# What Does This Face of ZapC Ask of a Binder?

The target is the cell division protein ZapC from Orbaceae, and the binder is a nanobody. The site poses a mixed chemical problem: a broad aromatic surface and greasy patches lie among positively charged side chains. A binder must offer apolar surface in some places and charge or hydrogen bonds in others, without crowding itself out.

Structures and binding effects here are all computational predictions, not measurements. Residues are numbered sequentially along each chain.

Target sequence: MTNKIIIRPSDNWRWYFDEKYDCLMLEISDDMIFRSRFSSKHLAPDAFEACRFSVNDTSAYYHFYESCSSLNLSEPQKVELVLNAIVARNFLRPQMPKSWYFTQQPVLFMPRFAELVEAEVQDTRQRINLLAVEIGEYASLCLIAEPIVYMSGKQFNISDVVKVMNDRLSSKNTIIDNPKNQEDEDQTIRELLYQICS

Starting binder: EVQLVESGGGLVQPGGSLRLSCAASDYPISRLDVGWYRQAPGKGREFVAAILVSGRTDYADSVKGRFTISRDNSKNTVYLQMNSLRAEDTAVYYCAAFDPDDPLTDYWGQGTQVTVSS

Computed backbone of the complex, before any changes:
């Protein structure tokens, strides 16, 4: 596969459902098609009408990509995660919490949109990263932000979706990362995305 | 395609007990992760309890020690024994089943009303 994908959102990008492959697709160019992980049985009705990559999709792209910058993932894996996160946010049928995969946390926590959060797998005690893509009062829709995770004897892969009760999530505790430089760091990240995405 | 039917709801006084049943047809319930959810008027659906294919169980904090989930494979049925019922347990209770190999695929019953009032 390509070692580095430079992708910048464009209003020429187009969502469409492909009946042959039974999945939601993103046409980036004539010769570059992203295949999402989501088939018709998981998609909401509006996923079946073609539409442009919206301004909201572009905003979500940069927020998700910025949050994923700290992950130990390849650039293609980060882009895959980000694009599937946008699909899950926009087009996934409503999900119910399946929090039994994760240990209940002792401290109350409310995630924010596009936040990278942690959960502890109940049977292995492994701590994993999740990308929060839709925040509810009691539970949040998340994507697995690890290449591979085993939970209850089943393999989960990057971009697999799980809706998790918020009391099973915790903040990814980053040591104080220069709050005074948050604006400068955000600008640098946006400039990098702007230059490396095509 | 699995079909789920809940039964056992009703009106009960505080401190009373009810046993809910979730009977499956057209598929072995032993091959599904099964959960109970509830929805009070004007609120979203809330997780109550689950029994996994492995037999492991999990409960919401609000019901631990009062509710017990169990499975009888010979009757293709999952049960929720609810003891020490409280007014806040009043809700429509839904049984849901999840394919462990495709967690986004879910099956739902139509629900059974539980009302706890003096």
């Amino acid at each position: 596969m390509t070692n580095k994908i430079i992708i910048r959102p464009s209003d020429n990008w187009r969502w469409y459902f492909d009946e042959k492959y039974d999945c939601l697709m993103l046409e980036i160019s004539d010769d570059m098609i992203f295949r999402s992980r989501f088939s018709s049985k998981h998609l909401a009705p509006d996923a079946f009408e073609a539409c442009r990559f919206s301004v909201n999709d572009t905003s979500a792209y940069y927020h998700f990509y910025e949050s994923c910058s700290s992950l130990n993932l390849s650039e293609p894996q980060k882009v895959e995660l980000v694009l599937n996160a946008i699909v899950a946010r926009n087009f996934l049928r409503p999900q119910m919490p399946k929090s039994w995969y994760f240990t209940q946390q002792p401290v109350l926590f409310m995630p924010r949109f596009a936040e990278l959060v942690e959960a502890e797998v109940q049977d292995t005690r492994q701590r994993i990263n999740l990308l929060a893509v839709e925040i509810g009062e009691y539970a949040s829709l998340c994507l697995i932000a690890e290449p591979i995770v085993y939970m209850s004897g089943k393999q989960f892969n990057i971009s697999d979706v799980v809706k998790v009760m918020n009391d099973r999530l915790s903040s990814k505790n980053t040591i104080i990362d220069n709050p005074k430089n948050q604006e400068d760091e955000d600008q640098t990240i946006r400039e990098l995305l702007y230059q490396i995405c095509s | 395609e699995v079909q789920l039917v809940e039964s056992g709801g009703g009106l009960v006084q505080p401190g009373g007990s009810l046993r809910l049943s979730c009977a499956a047809s057209d598929y072995p319930i032993s091959r599904l992760d099964v959960g109970w959810y509830r929805q009070a008027p004007g609120k979203g659906r809330e997780f109550v309890a689950a029994i996994l294919v492995s037999g492991r169980t999990d409960y919401a904090d609000s019901v631990k020690g009062r509710f017990t989930i169990s499975r009888d494979n010979s009757k293709n049925t999952v049960y929720l024994q609810m003891n020490s019922l409280r007014a806040e347990d009043t809700a429509v209770y839904y049984c849901a089943a999840f394919d462990p190999d495709d967690p986004l695929t879910d099956y739902w019953g139509q629900g059974t009303q539980v009302t706890v009032s003096s």

On the target, Trp100 supplies the aromatic surface, with Met96 and Pro97 nearby. Phe38, His42 and Val161 line a second patch. Lys41, Lys98 and Arg168 carry positive charge. In the starting model, the binder's Leu52, Phe98 and Asp58 all meet Trp100, while Asp102 and Leu104 reach the second patch.

## 1. Asp58→Phe and Asp101→Glu

I'd be much obliged if you could tell me whether swapping Asp58→Phe and Asp101→Glu improves the predicted affinity for the target. In CDR2, Asp58 rests against the target's Trp100 and forms a salt bridge with its Arg168. In CDR3, Asp101 only grazes Lys154.

No, predicted affinity drops, and the starting design remains the current lead. Phe58 lies against Trp100 and Gln122, while Glu101 still only grazes Lys154. The binding pose also shifts. A likely factor is that uncharged phenylalanine cannot pair with Arg168.

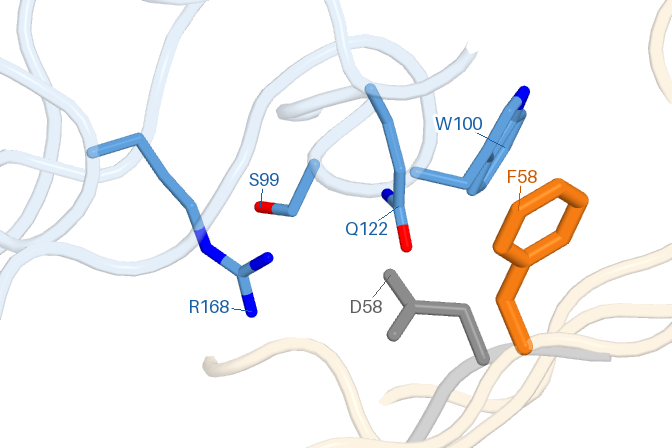
Close-up of Asp58→Phe, old side chain in gray and new one in orange, with the target's Ser99, Trp100, Gln122 and Arg168 in blue. Each close-up shows one of several predicted models, with close polar atoms joined by dashes; the description keeps to bonds found in a majority of the models.

## 2. Leu52→Arg and Phe98→Leu

Imagine a version of the current lead that differs only by Leu52→Arg in CDR2 and Phe98→Leu in CDR3. How would its predicted affinity compare? Leu52 sits against the target's Trp100; Phe98 covers Lys98 and Trp100.

Far lower than the reference, by prediction, so the lead stays. The model finds no trustworthy placement, so new contacts cannot be read. Perhaps a large, charged arginine suits the apolar spot beside Trp100 poorly, though the pair was tested together.

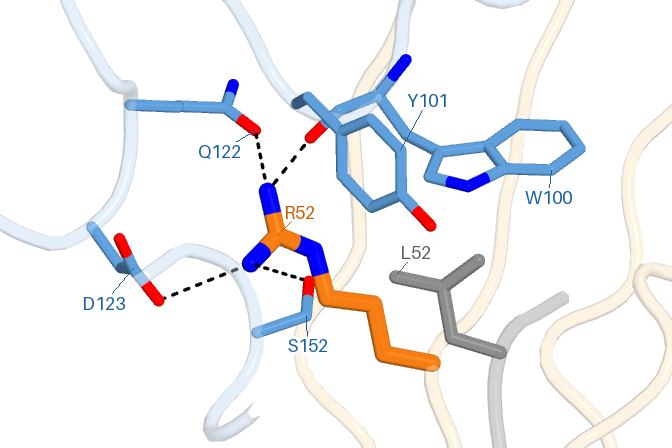
Close-up of Leu52→Arg with the target's Trp100, Tyr101, Gln122, Asp123 and Ser152.

## 3. Asp102→Trp and Leu104→Ile

True or false: Asp102→Trp with Leu104→Ile strengthens predicted binding to the target. Both residues are in CDR3. Asp102 forms a salt bridge with the target's Lys41 and a hydrogen bond with His42. Leu104 nestles among Phe38, His42, Gln95 and Val161.

False; predicted binding gets much weaker, and the lead is unchanged. Again the placement is too uncertain to describe new contacts. One plausible reason is that tryptophan has no negative charge to offer Lys41.

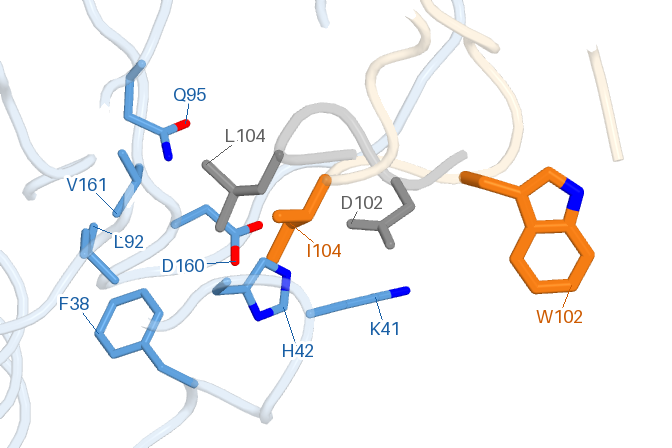
Close-up of Leu104→Ile and Asp102→Trp with the target's Phe38, Lys41, His42, Leu92, Gln95, Asp160 and Val161.

## 4. Asp58→Asn and Leu104→Tyr

Say we engineered Asp58→Asn and Leu104→Tyr into the binder. Gain, loss, or no real change in predicted binding? Asp58 is the CDR2 partner of the target's Arg168 and also meets Trp100. Leu104 fills the patch around Phe38, His42, Gln95 and Val161.

A large predicted loss; the lead stays. No reliable pose emerges, so the contacts cannot explain it. Asparagine is neutral and cannot keep a salt bridge with Arg168, which may contribute.

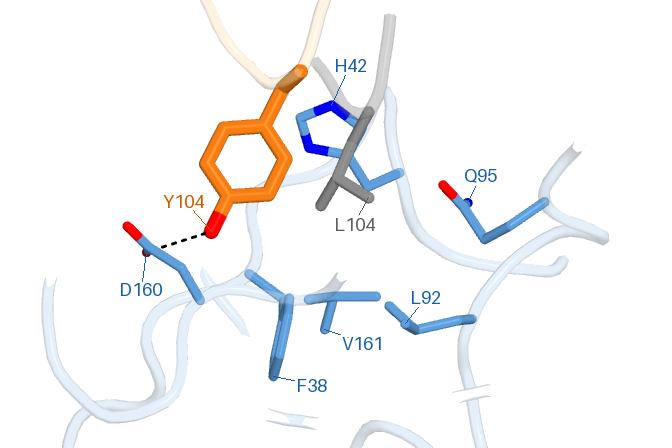
Close-up of Leu104→Tyr with the target's Phe38, His42, Leu92, Gln95, Asp160 and Val161.

## 5. Ile29→Phe, Leu52→Pro and Val53→Ile

Is the predicted interaction with the target likely to be reinforced by Ile29→Phe, Leu52→Pro and Val53→Ile? Ile29 in CDR1 and Val53 in CDR2 have no lasting contact with the target. Leu52, also in CDR2, lies against Trp100.

Yes, likely reinforced, and this triple swap becomes the current lead. Pro52 still meets Trp100, and the binder's Asp33 now does too. Phe29 and Ile53 remain without lasting contacts. Proline's rigidity may steady the loop, but the contacts do not show which swap helps.

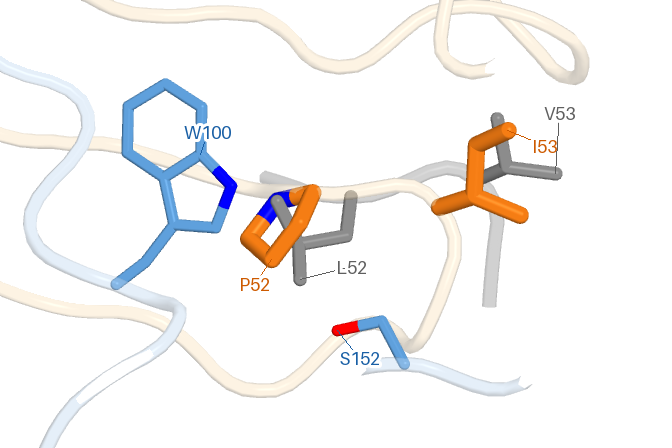
Close-up of Leu52→Pro and Val53→Ile with the target's Trp100 and Ser152.

## 6. Asp58→Ser and Leu104→Gly

My supervisor asked me to check this, so I would be grateful for your help: is the version with Asp58→Ser and Leu104→Gly predicted to be a better binder than the current lead? Asp58 touches the target's Trp100 and pairs with Arg168; Leu104 occupies the patch formed by Phe38, His42, Gln95 and Val161.

No, it's predicted to be a poorer binder, and the lead holds. Ser58 only grazes Trp100. Gly104 keeps a backbone hydrogen bond to Gln95 but no side-chain packing. The pose shifts as well. Losing the charge opposite Arg168 is a reasonable suspect.

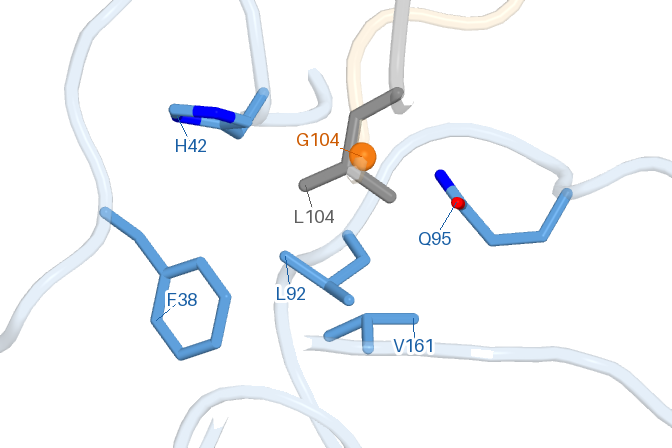
Close-up of Leu104→Gly with the target's Phe38, His42, Leu92, Gln95 and Val161.

## 7. Asp101→Asn and Leu104→Ile

I'd be much obliged if you could tell me whether Asp101→Asn and Leu104→Ile improve the current lead's predicted affinity. In this lead, Asp101 forms a salt bridge with the target's Lys154. Leu104 contacts Phe38, His42, Gln95 and Val161.

No, predicted affinity drops, and the lead stays. Asn101 keeps only a hydrogen bond to Lys154. Ile104 still touches Phe38 and His42, and its backbone bonds to Gln95, but its contact with Val161 is gone. The weaker charge pairing at 101 may matter; the pair does not isolate it.

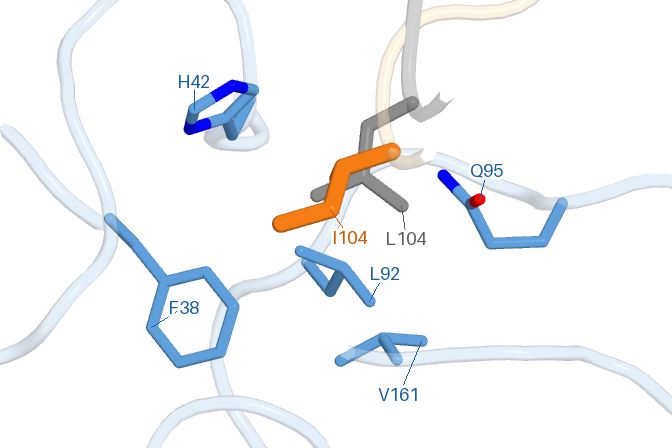
Close-up of Leu104→Ile with the target's Phe38, His42, Leu92, Gln95 and Val161.

## 8. Ser54→Gly and Phe98→Gly

Imagine a version of the current lead that differs only by Ser54→Gly in CDR2 and Phe98→Gly in CDR3. How would its predicted affinity compare? Ser54 has no lasting target contact, whereas Phe98 covers the target's Lys98 and Trp100.

Higher than the reference, by prediction, so both glycines carry forward. Gly54 still makes no lasting contact, and Gly98 only grazes Met96 and Lys98. Elsewhere, the binder's Tyr37 gains Pro97, Gly44 gains a backbone hydrogen bond to Glu137, and Glu46 meets Tyr138. Removing the bulky phenylalanine may let the framework settle against the target.

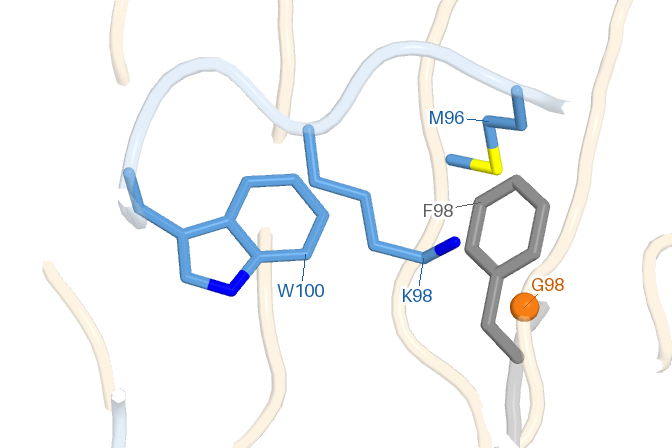
Close-up of Phe98→Gly with the target's Met96, Lys98 and Trp100.

## 9. Pro28→Ser and Asp58→Asn

True or false: Pro28→Ser with Asp58→Asn strengthens predicted binding to the target. Pro28, in CDR1, has no lasting target contact. Asp58 now hydrogen-bonds to the target's Ser99 while keeping its salt bridge with Arg168.

False; predicted binding gets much weaker, and the lead stays. Ser28 makes no lasting contact, and Asn58 loses both of its predecessor's partners. Gly44 and Asp61 also lose their bonds to Glu137 and Gln104. The missing charge at 58 is the likeliest visible cause.

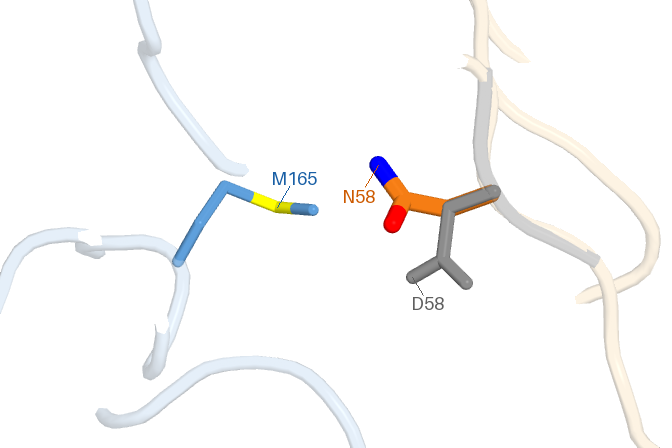
Close-up of Asp58→Asn with the target's Met165, the old binder laid onto the new pose.

## 10. Phe29→Ile and Pro52→Leu

Say we engineered Phe29→Ile and Pro52→Leu into the current lead. Gain, loss, or no real change in predicted binding? Phe29 has no lasting target contact; Pro52 rests against Trp100. Both swaps restore residues of the starting design.

A large predicted loss; phenylalanine and proline stay. Leu52 still meets Trp100 and Ile29 touches nothing lastingly, so the direct contacts do not explain the size of the drop. Gly44's bond to Glu137 disappears. Loss of proline's rigidity is one possibility.

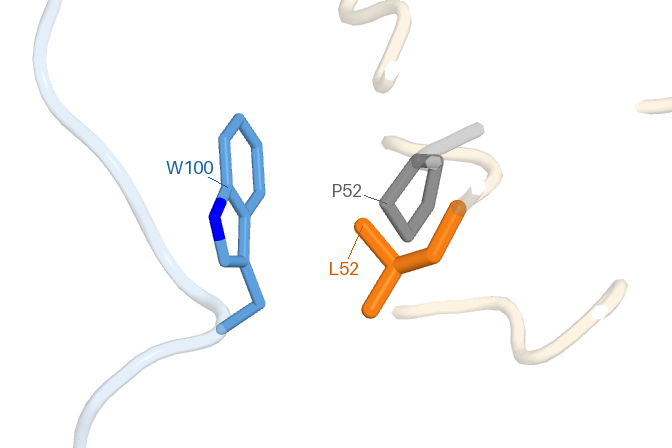
Close-up of Pro52→Leu with the target's Trp100.

## 11. Arg31→Ser and Thr105→Leu

Is the predicted interaction with the target likely to be reinforced by Arg31→Ser and Thr105→Leu? Arg31, in CDR1, has no lasting target contact. Thr105, in CDR3, hydrogen-bonds to the target's His42.

Yes, likely reinforced, and both swaps join the current lead. Ser31 remains without a lasting contact. Leu105 gives up the hydrogen bond and lies against Lys41, while Pro103 loses its backbone bond to Lys98. Leucine's larger apolar surface may repay the lost polar contact, but the swaps were not separated.

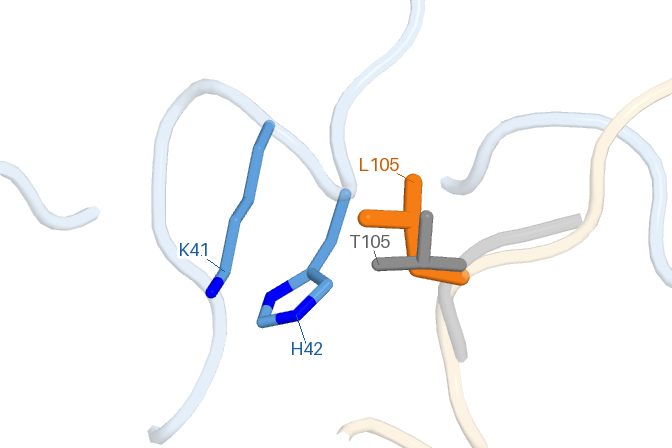
Close-up of Thr105→Leu with the target's Lys41 and His42.

## 12. Val34→Leu, Gly98→Tyr and Asp106→Gln

My supervisor asked me to check this, so I would be grateful for your help: is the version with Val34→Leu, Gly98→Tyr and Asp106→Gln predicted to be a better binder than the current lead? Val34 grazes the target's Met96, and Gly98 grazes Met96 and Lys98. Asp106, in CDR3, contacts Met96, bonds to its backbone and forms a salt bridge with Lys98.

No, it's predicted to be a poorer binder; the lead stays. Leu34 loses its slight contact. Tyr98 covers Lys98 and Trp100 and bonds to Pro97's backbone. Gln106 reaches Gln95 and Met96 but loses the salt bridge, a loss the added contacts may not repay.

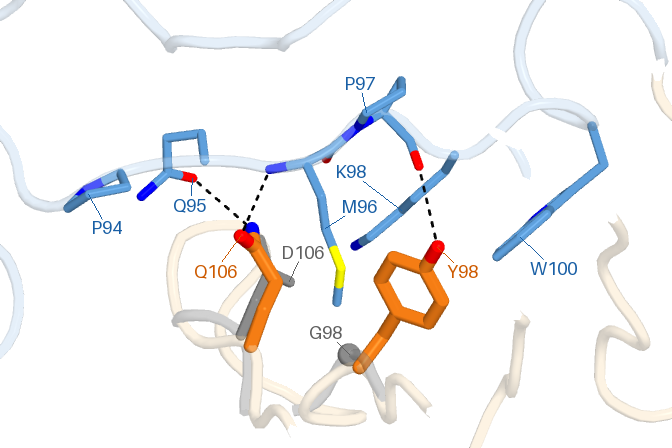
Close-up of Asp106→Gln and Gly98→Tyr with the target's Pro94, Gln95, Met96, Pro97, Lys98 and Trp100.

## 13. Asp58→Gly and Ala97→Gly

I'd be much obliged if you could tell me whether Asp58→Gly and Ala97→Gly improve the current lead's predicted affinity. Asp58 bonds to the target's Ser99 and pairs with Arg168. Ala97, in CDR3, grazes Met96.

No, predicted affinity drops sharply, and the lead stays. Gly58 merely grazes Tyr138; Gly97 behaves much like alanine. The pose shifts, Asp33 picks up Ser99, and Tyr37 and Lys43 lose Pro97 and Glu137. Glycine has no side chain with which to answer Arg168, a probable part of the loss.

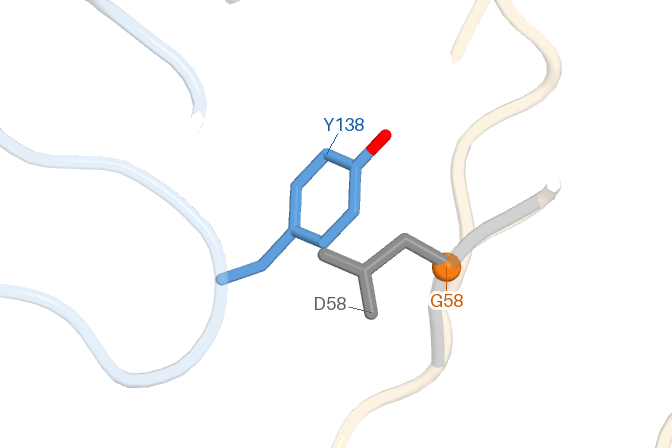
Close-up of Asp58→Gly with the target's Tyr138, the old binder laid onto the new pose.

## 14. Asp102→Asn and Leu104→Ser

Imagine a version of the current lead that differs only by Asp102→Asn and Leu104→Ser. How would its predicted affinity compare? Asp102 pairs with the target's Lys41 and bonds to His42. Leu104 sits against Phe38, His42 and Val161, with a backbone bond to Gln95.

Lower than the reference, by prediction; the lead stays. Asn102 keeps His42 but loses the salt bridge. Ser104 retains the backbone bond and adds a side-chain bond to Val161's backbone, but gives up the packing. The lost charge pairing with Lys41 probably contributes.

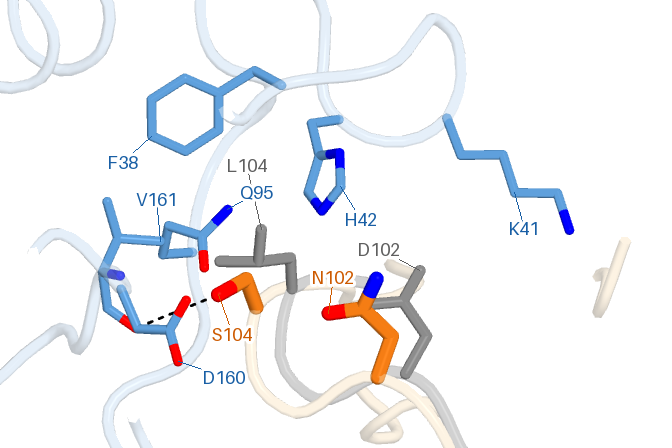
Close-up of Leu104→Ser and Asp102→Asn with the target's Phe38, Lys41, His42, Gln95, Asp160 and Val161.

## 15. Gly98→Gln and Leu104→Gly

True or false: Gly98→Gln with Leu104→Gly strengthens predicted binding to the target. Gly98 only grazes the target's Met96 and Lys98. Leu104 packs among Phe38, His42 and Val161 and bonds to Gln95 through its backbone.

False; predicted binding is essentially unchanged, and the existing lead is kept. Gln98 covers Lys98 and Trp100 and bonds to Tyr101. Gly104 keeps only the backbone bond. The new contacts at 98 may offset the packing lost at 104.

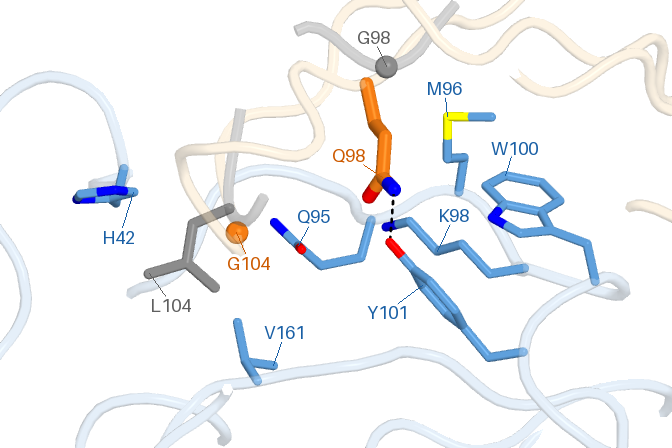
Close-up of Leu104→Gly and Gly98→Gln with the target's His42, Gln95, Met96, Lys98, Trp100, Tyr101 and Val161.

## 16. Val34→Thr, Asp58→Asn and Ala96→His

Say we engineered Val34→Thr, Asp58→Asn and Ala96→His into the current lead. Gain, loss, or no real change in predicted binding? Val34 grazes the target's Met96, and Ala96, in CDR3, rests against it. Asp58 bonds to Ser99 and pairs with Arg168.

A large predicted loss; the lead stays. Thr34 loses its slight contact, and His96 turns up against Trp100. Asn58 meets Trp100 and hydrogen-bonds to Gln122 and Arg168, but without a salt bridge. The pose shifts, and Lys43, Gly44 and Glu46 lose their partners. Neutral asparagine may again be an inadequate match for Arg168.

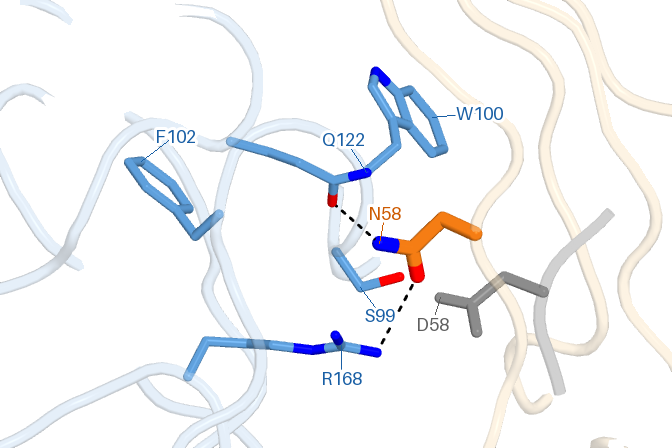
Close-up of Asp58→Asn with the target's Ser99, Trp100, Phe102, Gln122 and Arg168.

## 17. Pro52→Phe and Gly98→Asp

Is the predicted interaction with the target likely to be reinforced by Pro52→Phe and Gly98→Asp? Pro52 lies against the target's Trp100, while Gly98 only grazes Met96 and Lys98.

No, likely badly undermined, so the lead stays. Phe52 still meets Trp100, and Asp98 gains a salt bridge with Lys98 and a bond to Tyr101. The swapped positions' own contacts therefore do not explain the loss. The pose shifts, however, and the framework contacts with Glu137 and Tyr138 vanish; the added bulk may be responsible.

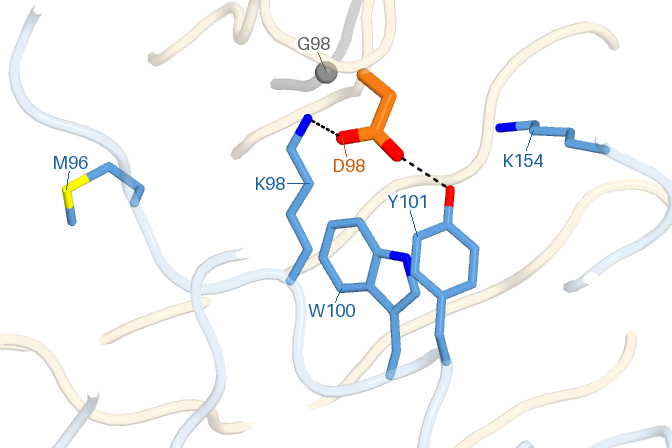
Close-up of Gly98→Asp with the target's Met96, Lys98, Trp100, Tyr101 and Lys154.

## 18. Ala50→Ser and Asp106→Glu

My supervisor asked me to check this, so I would be grateful for your help: is the version with Ala50→Ser and Asp106→Glu predicted to be a better binder than the current lead? Ala50, in CDR2, rests against the target's Trp100. Asp106 contacts Met96, bonds to its backbone and pairs with Lys98.

No, it's predicted to be a much poorer binder. Ser50 and Glu106 reproduce the old contacts, so these do not explain the drop. What disappears is the framework's hold on Glu137 and Tyr138, and why it does is unclear.

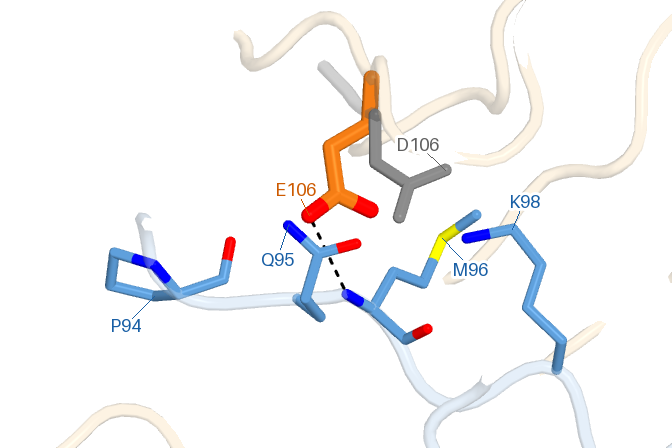
Close-up of Asp106→Glu with the target's Pro94, Gln95, Met96 and Lys98.

## What does this target want?

The overall best is the lead set by Arg31→Ser and Thr105→Leu, which also carries Phe29, Pro52, Ile53, Gly54 and Gly98. It is predicted to bind far better than the starting design.

Final binder: EVQLVESGGGLVQPGGSLRLSCAASDYPFSSLDVGWYRQAPGKGREFVAAIPIGGRTDYADSVKGRFTISRDNSKNTVYLQMNSLRAEDTAVYYCAAGDPDDPLLDYWGQGTQVTVSS

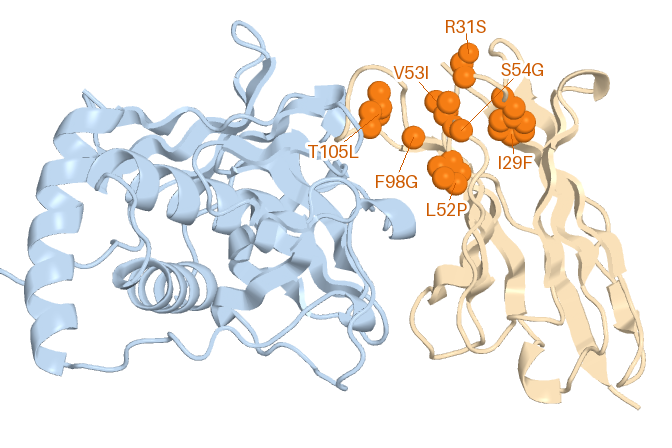
The whole final complex, target in pale blue and binder in pale orange, with the side chains that differ from the start as orange spheres.

The predictions favor acids facing the target's basic residues. Keep Asp58 for Arg168: phenylalanine, asparagine, serine and glycine all accompany losses there, though always alongside another swap. Keep Asp102 for Lys41 and His42, and Asp106 for Lys98 and Met96. Even glutamate at 106 fails in its one pairing, so charge alone may not suffice.

Around Trp100, they favor compact apolar residues: Pro52 and Ala50. Position 98 seems not to need bulk. Glycine arrives with a gain, glutamine ties in combination, and tyrosine and aspartate appear in losing sets.

For the patch of Phe38, His42 and Val161, Leu104 is the safest choice. No replacement improves on it, although glycine ties when paired with Gln98. Leu105 adds apolar contact beside Lys41.

Finally, protect the framework's reach: Lys43 and Gly44 to Glu137, Glu46 to Tyr138. Several large losses coincide with losing these contacts, though losing Lys43's salt bridge alone also accompanies a tie. Avoid neutralizing the key acids, and do not assume that an extra local contact pays for a shifted pose.